# Fitting a nanobody to a Blastocystis SKP1 protein

A lone tryptophan, set in a helix, marks this binding site on the SKP1 component POZ domain-containing protein of Blastocystis hominis.

Target sequence: MQPQEGVETIKIISSDNKEFVVEKKIAFMSELIKHLYDVSPETSREIVVPDVSGDILGRVILFCSHHCDNPMPEIEKPLKSNKMEENVDKWDADFIDLEDSVLYQIVTASNYLMIQSLLDLAYP

Starting nanobody (VHH): EVQLVESGGGLVQPGGSLRLSCAASGRTDGIRFSGWFRQAPGKGRELVASIGSADGSTYYPDSVEGRFTISRDNAKRMVYLQMNSLRAEDTAVYYCAAIVREYSGPSDFYWGQGTQVTVSS

Predicted complex (target, then binder):
Amino acid sequence: MQPQEGVETIKIISSDNKEFVVEKKIAFMSELIKHLYDVSPETSREIVVPDVSGDILGRVILFCSHHCDNPMPEIEKPLKSNKMEENVDKWDADFIDLEDSVLYQIVTASNYLMIQSLLDLAYP
Amino acid sequence: EVQLVESGGGLVQPGGSLRLSCAASGRTDGIRFSGWFRQAPGKGRELVASIGSADGSTYYPDSVEGRFTISRDNAKRMVYLQMNSLRAEDTAVYYCAAIVREYSGPSDFYWGQGTQVTVSS
Repeated sequence: MQPQEGVETIKIISSDNKEFVVEKKIAFMSELIKHLYDVSPETSREIVVPDVSGDILGRVILFCSHHCDNPMPEIEKPLKSNKMEENVDKWDADFIDLEDSVLYQIVTASNYLMIQSLLDLAYP
Repeated sequence: EVQLVESGGGLVQPGGSLRLSCAASGRTDGIRFSGWFRQAPGKGRELVASIGSADGSTYYPDSVEGRFTISRDNAKRMVYLQMNSLRAEDTAVYYCAAIVREYSGPSDFYWGQGTQVTVSS
């Protein structure tokens, strides 16, 4: 019955109904998705993320794909500098160099999905 | 206005290869992040490769790792996907995705229009 050996995916649906199919290792960056899967793996293959557009969800998936095998280091508080490039790796600083309206949606998504590293990056 | 345009799709036999290209045009000062997604009929979009602008770091899901390679040419504003050892299950519309900063503007997420890849004997 297994269509592929060991490759399982989670469907994540944005508030504007854009559907993404995400490998489990990427999706499990979300503590919410991991928890739902651990409780009921046969029925917890789809999650709707409220108030997050498909474009924002695409960005979140890119972040998780980058860090699923290379966790982001903890961000020291208080920040050492007002230049984010001096507090985190260049990749992460570039990722979060966003105007406030986009940043709010990233905070919303990371908070809902319980992706703590992204929340720490977006709301330091 | 920024546009992403994919090319290089087509019909190919199993085991064959294709190289997809994505050209970014418009008033931009650079591509921050790039990726390729694919969408098979009746399914959602699946990330198959991504590359970071700063360090060139890449990611591939297990389903394509070892077979697909993403690369970029920042001077030409191009992103590429080399697909080798193609299988029937790779049949999909392939979309370039990128986070691009316009001159004096915010970084926005863009999708291309898609290019069809069909793997059939």

All structures and binding outcomes here are predicted, not measured. Numbering is sequential along each chain and follows no antibody scheme.

At the start, the binder's Phe33, in the CDR1 loop, rests against that tryptophan, target Trp91. In CDR2, Tyr59 lies across target Lys25, Ile26, Ser65 and Cys68, while Phe109 in CDR3 covers target Asp55, Gly58 and Arg59. The framework joins in, with Arg45 pairing backbone to backbone with target Glu19 and Val21.

Each variant is made from the running best, initially this starting design, and compared with it. Substitutions are always in the binder.

## Gly52Asp+Phe109Asp

Should you prioritize Gly52Asp+Phe109Asp when choosing binders to make?

Result: No; predicted binding falls sharply.

CDR2's Gly52 only grazes target Trp91, whereas Phe109 lies against a helix. The variant has no reliable pose, so its contacts are unknown. Replacing a ring with a carboxylate beside target Asp55 could cost packing and add repulsion, but either substitution may be responsible.

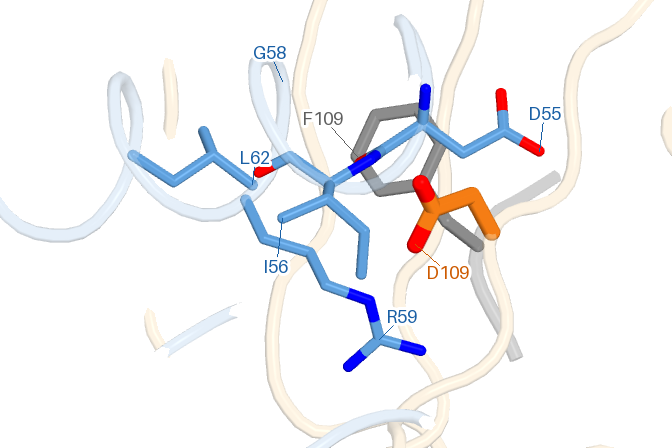
Phe109Asp, overlaid on the earlier pose, with the old side chain gray, the new one orange, and target residues including Asp55 and Arg59 blue. The close-ups each come from a single predicted structure, whose polar contacts are dashed; the discussion ignores those that don't recur across predictions.

## Phe33Asp+Ser57Arg

Is Phe33Asp+Ser57Arg tolerated without loss of affinity?

Result: Yes, and predicted affinity even improves, making this the running best.

Binder Asp33 gives up packing with target Asp94 and Phe95 but stays against Trp91 and adds a hydrogen bond to it; an indole NH is a natural partner for a carboxylate. In CDR2, Arg57 trades serine's hydrogen bond with target His66 for packing against Asn70. Neither substitution can be credited alone.

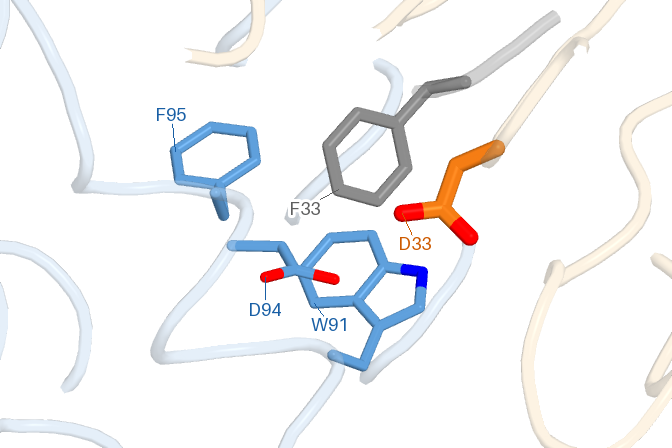
Phe33Asp beside target Trp91, Asp94 and Phe95.

## Gly52Glu+Asp108His

Does Gly52Glu+Asp108His increase binding, decrease it or leave it unchanged?

Result: Predicted binding decreases greatly.

Binder Glu52 settles against target His66, which glycine only brushed. In CDR3, His108 makes marginal contact with target Arg59, as aspartate did. Crowding a charge into the interface may be costly, as may removing an acid near that arginine.

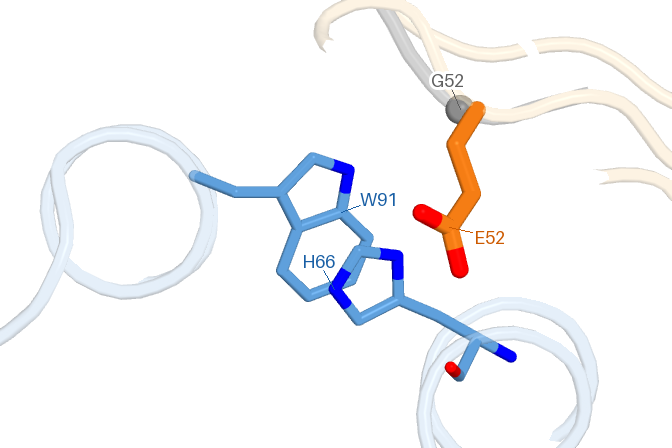
Gly52Glu with target His66 and Trp91.

## Tyr59Gln+Ser107Thr

Does Tyr59Gln+Ser107Thr deserve priority?

Result: No; binding is expected to be far weaker.

Binder Gln59 loses tyrosine's broad packing and its hydrogen bond to target Glu23. CDR3's Thr107 gains hydrogen bonds to target Arg59 and Asp97. These polar links, which must compete with water, probably cannot repay the loss of a well-seated ring.

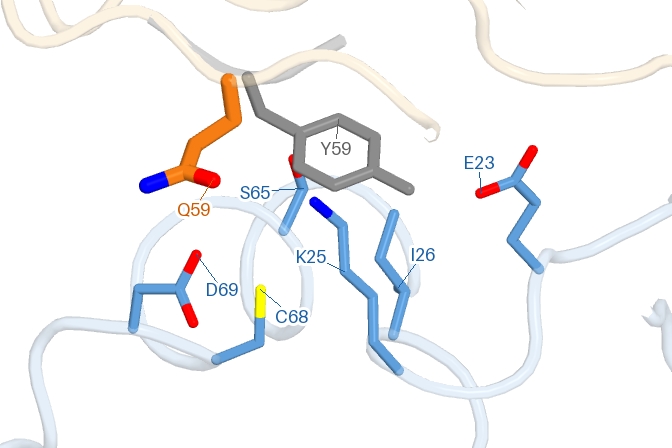
Tyr59Gln among target Glu23, Lys25, Ile26, Ser65 and Cys68.

## Pro106His+Phe109Glu

Can the binder tolerate Pro106His+Phe109Glu?

Result: No, much of the predicted affinity is lost.

CDR3's His106 gains packing against target Glu99. Binder Glu109 still meets target Asp55 and Arg59 but no longer covers Gly58 or Leu62. Glycine leaves a flat patch on a helix, which likely suits a ring better than an acid.

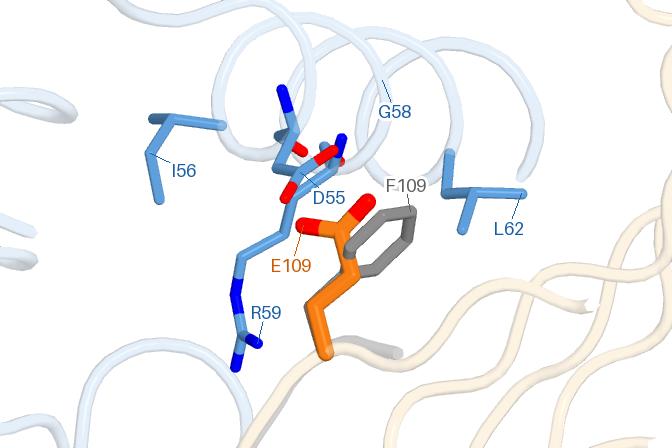
Phe109Glu beside target Asp55, Gly58, Arg59 and Leu62.

## Gly35Asn+Gly105Tyr

How would you classify the effect of Gly35Asn+Gly105Tyr?

Result: A large decrease in modelled binding.

CDR1's Gly35 just reaches target Leu62, and CDR3's Gly105 has no lasting contact. The variant finds no dependable pose, so contacts cannot explain the loss. Either glycine may provide room or a backbone shape that larger residues cannot.

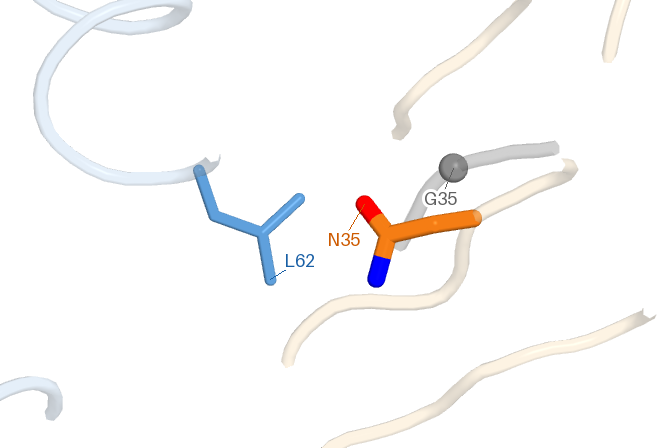
Gly35Asn with target Leu62.

## Asp29Ser+Gly52Phe

Should Asp29Ser+Gly52Phe move up your list of binders to make?

Result: Yes; predicted binding rises, and this becomes the running best.

Binder Phe52 packs against target Ser65, His66 and Trp91, filling space that glycine left open. Binder Arg32 also engages target Asp94, although binder Arg101 loses its salt bridge to target Asp97. CDR1 position 29 has no stable contact before or after, so the ring is the likelier, though unproven, cause.

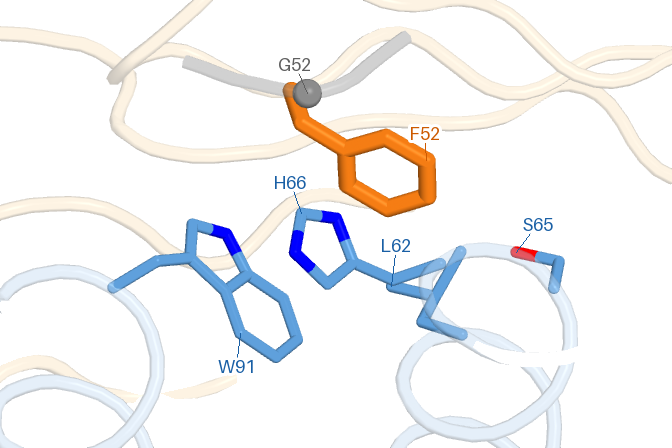
Gly52Phe among target Leu62, Ser65, His66 and Trp91.

## Pro106Ser+Asp108Pro

Does affinity survive Pro106Ser+Asp108Pro?

Result: Yes, predicted affinity is about the same, and the running best stays.

In the running best, Pro106 rests on target Leu98 and Glu99, and binder Asp108 forms a salt bridge with target Arg59. These contacts disappear, while binder Arg57 and Ser107 gain hydrogen bonds. The lost contacts may be dispensable, or the new ones may compensate.

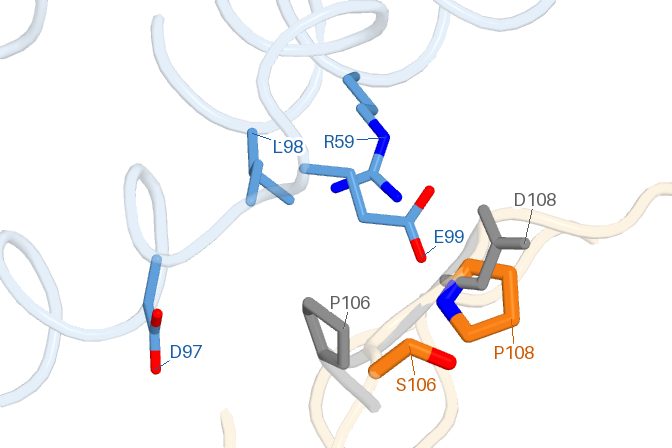
Pro106Ser+Asp108Pro with target Arg59, Asp97, Leu98 and Glu99.

## Arg57Lys+Tyr59His

Is binding higher, lower or unchanged with Arg57Lys+Tyr59His?

Result: Computed binding is much lower.

Binder Lys57 keeps a hydrogen bond to target Asn70 but loses the one to His66. Binder His59 still bonds to target Glu23, yet its smaller ring no longer covers target Lys25 or Cys68. Preserving charge and aromaticity is apparently insufficient when reach and shape change.

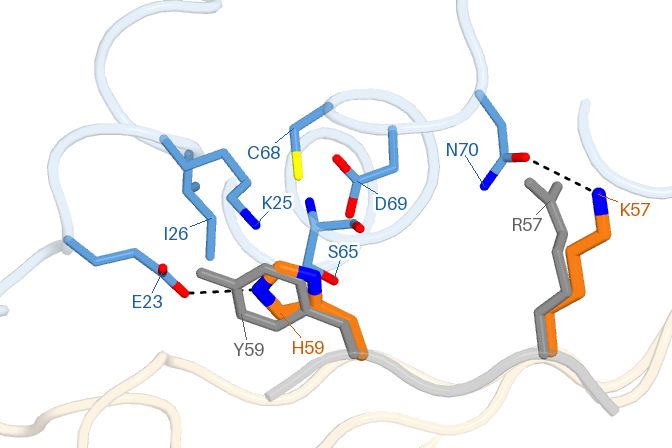
Arg57Lys+Tyr59His with target Glu23, Lys25, Ile26, Ser65, Cys68 and Asn70.

## Asp33Phe+Phe52Arg

Would you prioritize Asp33Phe+Phe52Arg?

Result: Deprioritize it; predicted binding drops steeply.

Both replaced residues pack against target Trp91, and no trustworthy pose emerges without them. The starting design accommodates Phe33, so suspicion falls on Arg52, which brings a flexible, charged side chain to a spot that held a nonpolar ring.

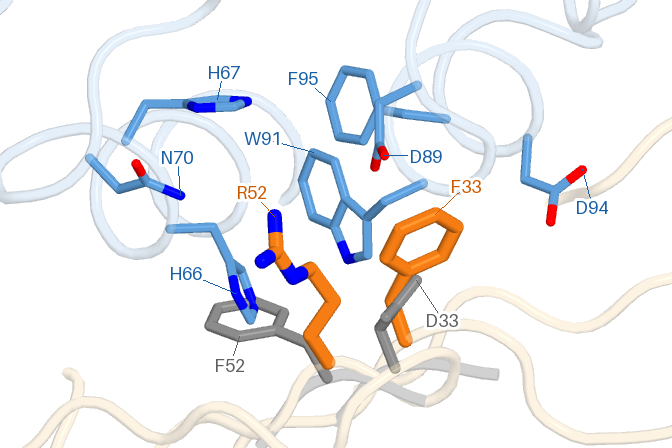
Asp33Phe+Phe52Arg with target His66, Trp91, Asp94 and Phe95.

## Ser34Ile+Phe109Leu

Is Ser34Ile+Phe109Leu tolerated?

Result: No, the predicted loss of affinity is large.

CDR1 position 34 only skims target Leu62 with either side chain. Binder Leu109 keeps contact with target Asp55 and Gly58 but loses Arg59 and Leu62. Hydrophobicity alone may not replace phenylalanine's broad face, although Ile34 could also disturb its own loop.

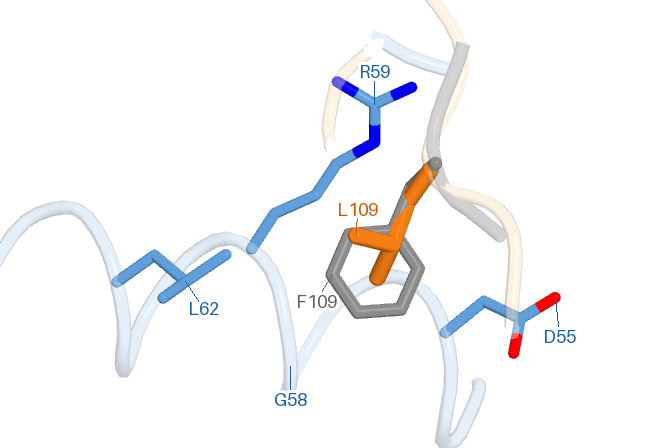
Phe109Leu beside target Asp55, Gly58, Arg59 and Leu62.

## Ala54Gly+Ser107Asp

Which way, if any, does Ala54Gly+Ser107Asp move binding?

Result: Predicted binding increases, and the variant becomes the running best.

CDR2 position 54 has no persistent contact before or after, and binder Asp107 only grazes target Arg59. Elsewhere, binder Arg57 gains a hydrogen bond to the backbone of target His66. The direct contacts do not explain the gain; glycine may let CDR2 settle differently, or aspartate may feel the target arginine's charge.

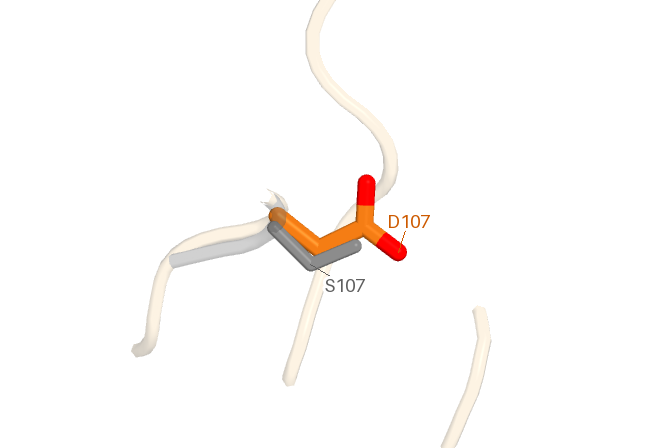
Ser107Asp, with no target residue close enough to be drawn.

## Phe52Tyr+Arg57Ser

Is Phe52Tyr+Arg57Ser worth prioritizing?

Result: No; modelled binding falls a long way.

Binder Tyr52 stays on target Trp91 and hydrogen-bonds to Asp94, but leaves Ser65 and His66. The short binder Ser57 scarcely reaches target His66 and loses Asn70. Together they seem to loosen CDR2's hold on this stretch of the target.

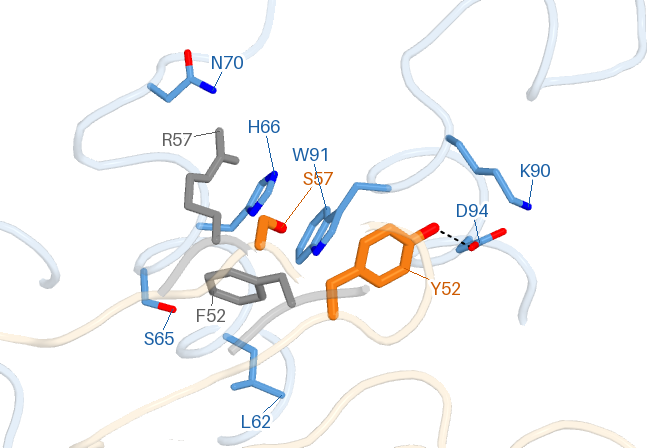
Phe52Tyr+Arg57Ser with target Ser65, His66, Asn70, Trp91 and Asp94.

## Ser53Ile+Ile99Tyr

Can Ser53Ile+Ile99Tyr be made without losing affinity?

Result: No, expected affinity is far lower.

CDR2 position 53 loses its faint contact with target Trp91. In CDR3, Ile99 sits against target Phe95, whereas tyrosine leans on target Arg59 instead. Binder Arg32 also lets go of target Asp94. A compact nonpolar side chain may fit position 99 better than a bulky phenol.

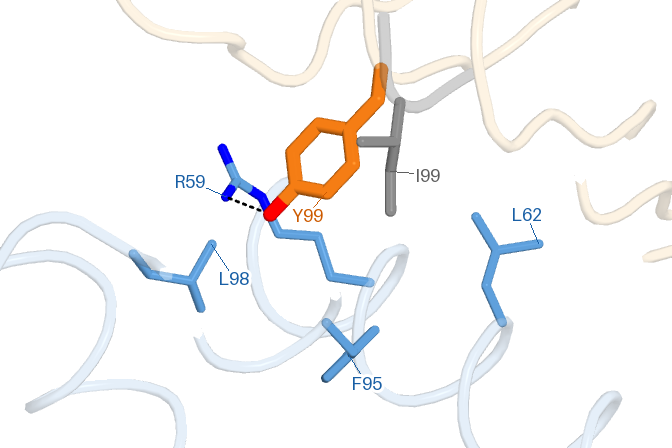
Ile99Tyr among target Arg59, Leu62, Phe95 and Leu98.

## Asp33Phe+Ser53Asn

Does Asp33Phe+Ser53Asn raise binding, lower it or neither?

Result: Predicted binding is essentially unchanged, so the running best is kept.

Binder Phe33 exchanges the hydrogen bond to target Trp91 for wider packing that includes Asp94 and Phe95, while binder Asn53 makes no lasting contact. The pose shifts, taking binder Ser50 and Phe52 off target Ser65. Gains and losses appear to balance, a caution against crediting the earlier improvement to Asp33 alone.

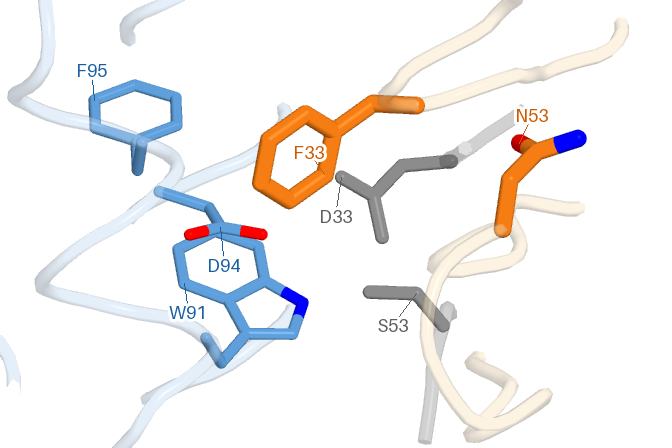
Asp33Phe+Ser53Asn with target Trp91, Asp94 and Phe95.

## Asp108Trp+Phe109Gln

Should Asp108Trp+Phe109Gln be among the first binders you make?

Result: No; binding is predicted to weaken severely.

The pair removes both the acid that bridges to target Arg59 and the ring that covers Gly58 and Leu62, and no convincing pose remains. Because an earlier variant loses that salt bridge without harm, the missing ring is the stronger suspect, though tryptophan's bulk may contribute.

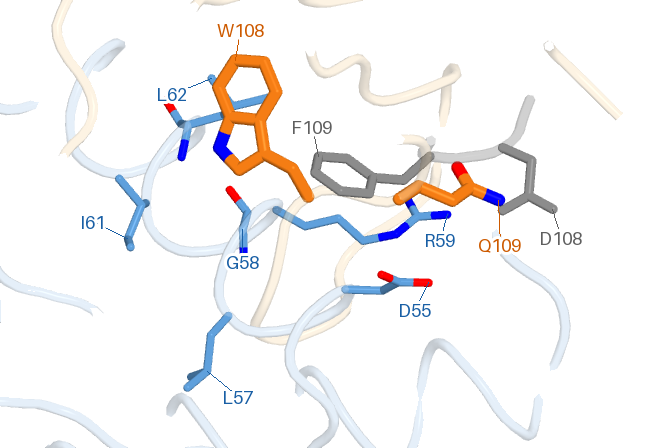
Asp108Trp+Phe109Gln, overlaid on the earlier pose, with target Asp55, Gly58, Arg59 and Leu62.

## Arg32Leu+Glu102Asp

Does the binder tolerate Arg32Leu+Glu102Asp?

Result: Yes, with predicted affinity about unchanged; the running best stays.

CDR1's Leu32 loses arginine's packing and hydrogen bond with target Asp94, while CDR3 position 102 has no steady contact either way. The arginine's interaction apparently contributes little overall.

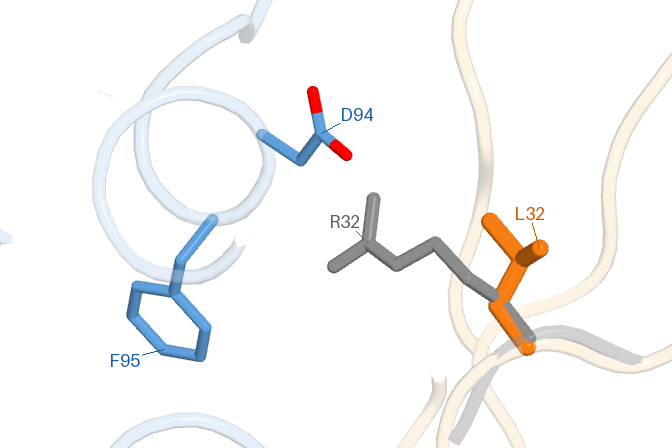
Arg32Leu with target Asp94 and Phe95.

## What this target wants from a binder

The best design overall carries Asp29Ser+Phe33Asp+Gly52Phe+Ala54Gly+Ser57Arg+Ser107Asp. It is predicted to bind far better than the start, with a confidently modelled interface.

Final sequence: EVQLVESGGGLVQPGGSLRLSCAASGRTSGIRDSGWFRQAPGKGRELVASIFSGDGRTYYPDSVEGRFTISRDNAKRMVYLQMNSLRAEDTAVYYCAAIVREYSGPDDFYWGQGTQVTVSS

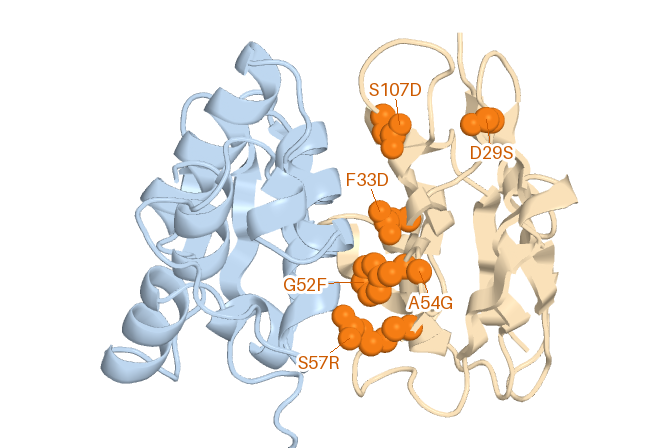
The final complex, with the target pale blue, the binder pale orange and side chains that differ from the start as orange spheres.

Because the substitutions come in pairs, preferences at single positions are inferences. Above all, the predictions favor well-fitted aromatic rings on the binder: Phe109 over target Gly58, Arg59 and Leu62; Tyr59 across target Lys25, Ile26, Ser65 and Cys68; and Phe52 against target Ser65, His66 and Trp91. They also favor the long, hydrogen-bonding Arg57 beside target His66 and Asn70, and the compact Ile99 against target Phe95. Framework residues Phe37, Arg45, Leu47 and Trp111 add contacts around target Phe20 and Ile61, though no variant tests them.

The binder has more freedom at position 33, which accepts aspartate or phenylalanine, and at 32, 106 and 108, where some replacements are tolerated. The predictions argue against a charge at 52, smaller side chains at 57, 59 or 109, and enlarging Gly35 and Gly105 together. On this surface, they favor keeping broad ring packing over trading it for extra hydrogen bonds.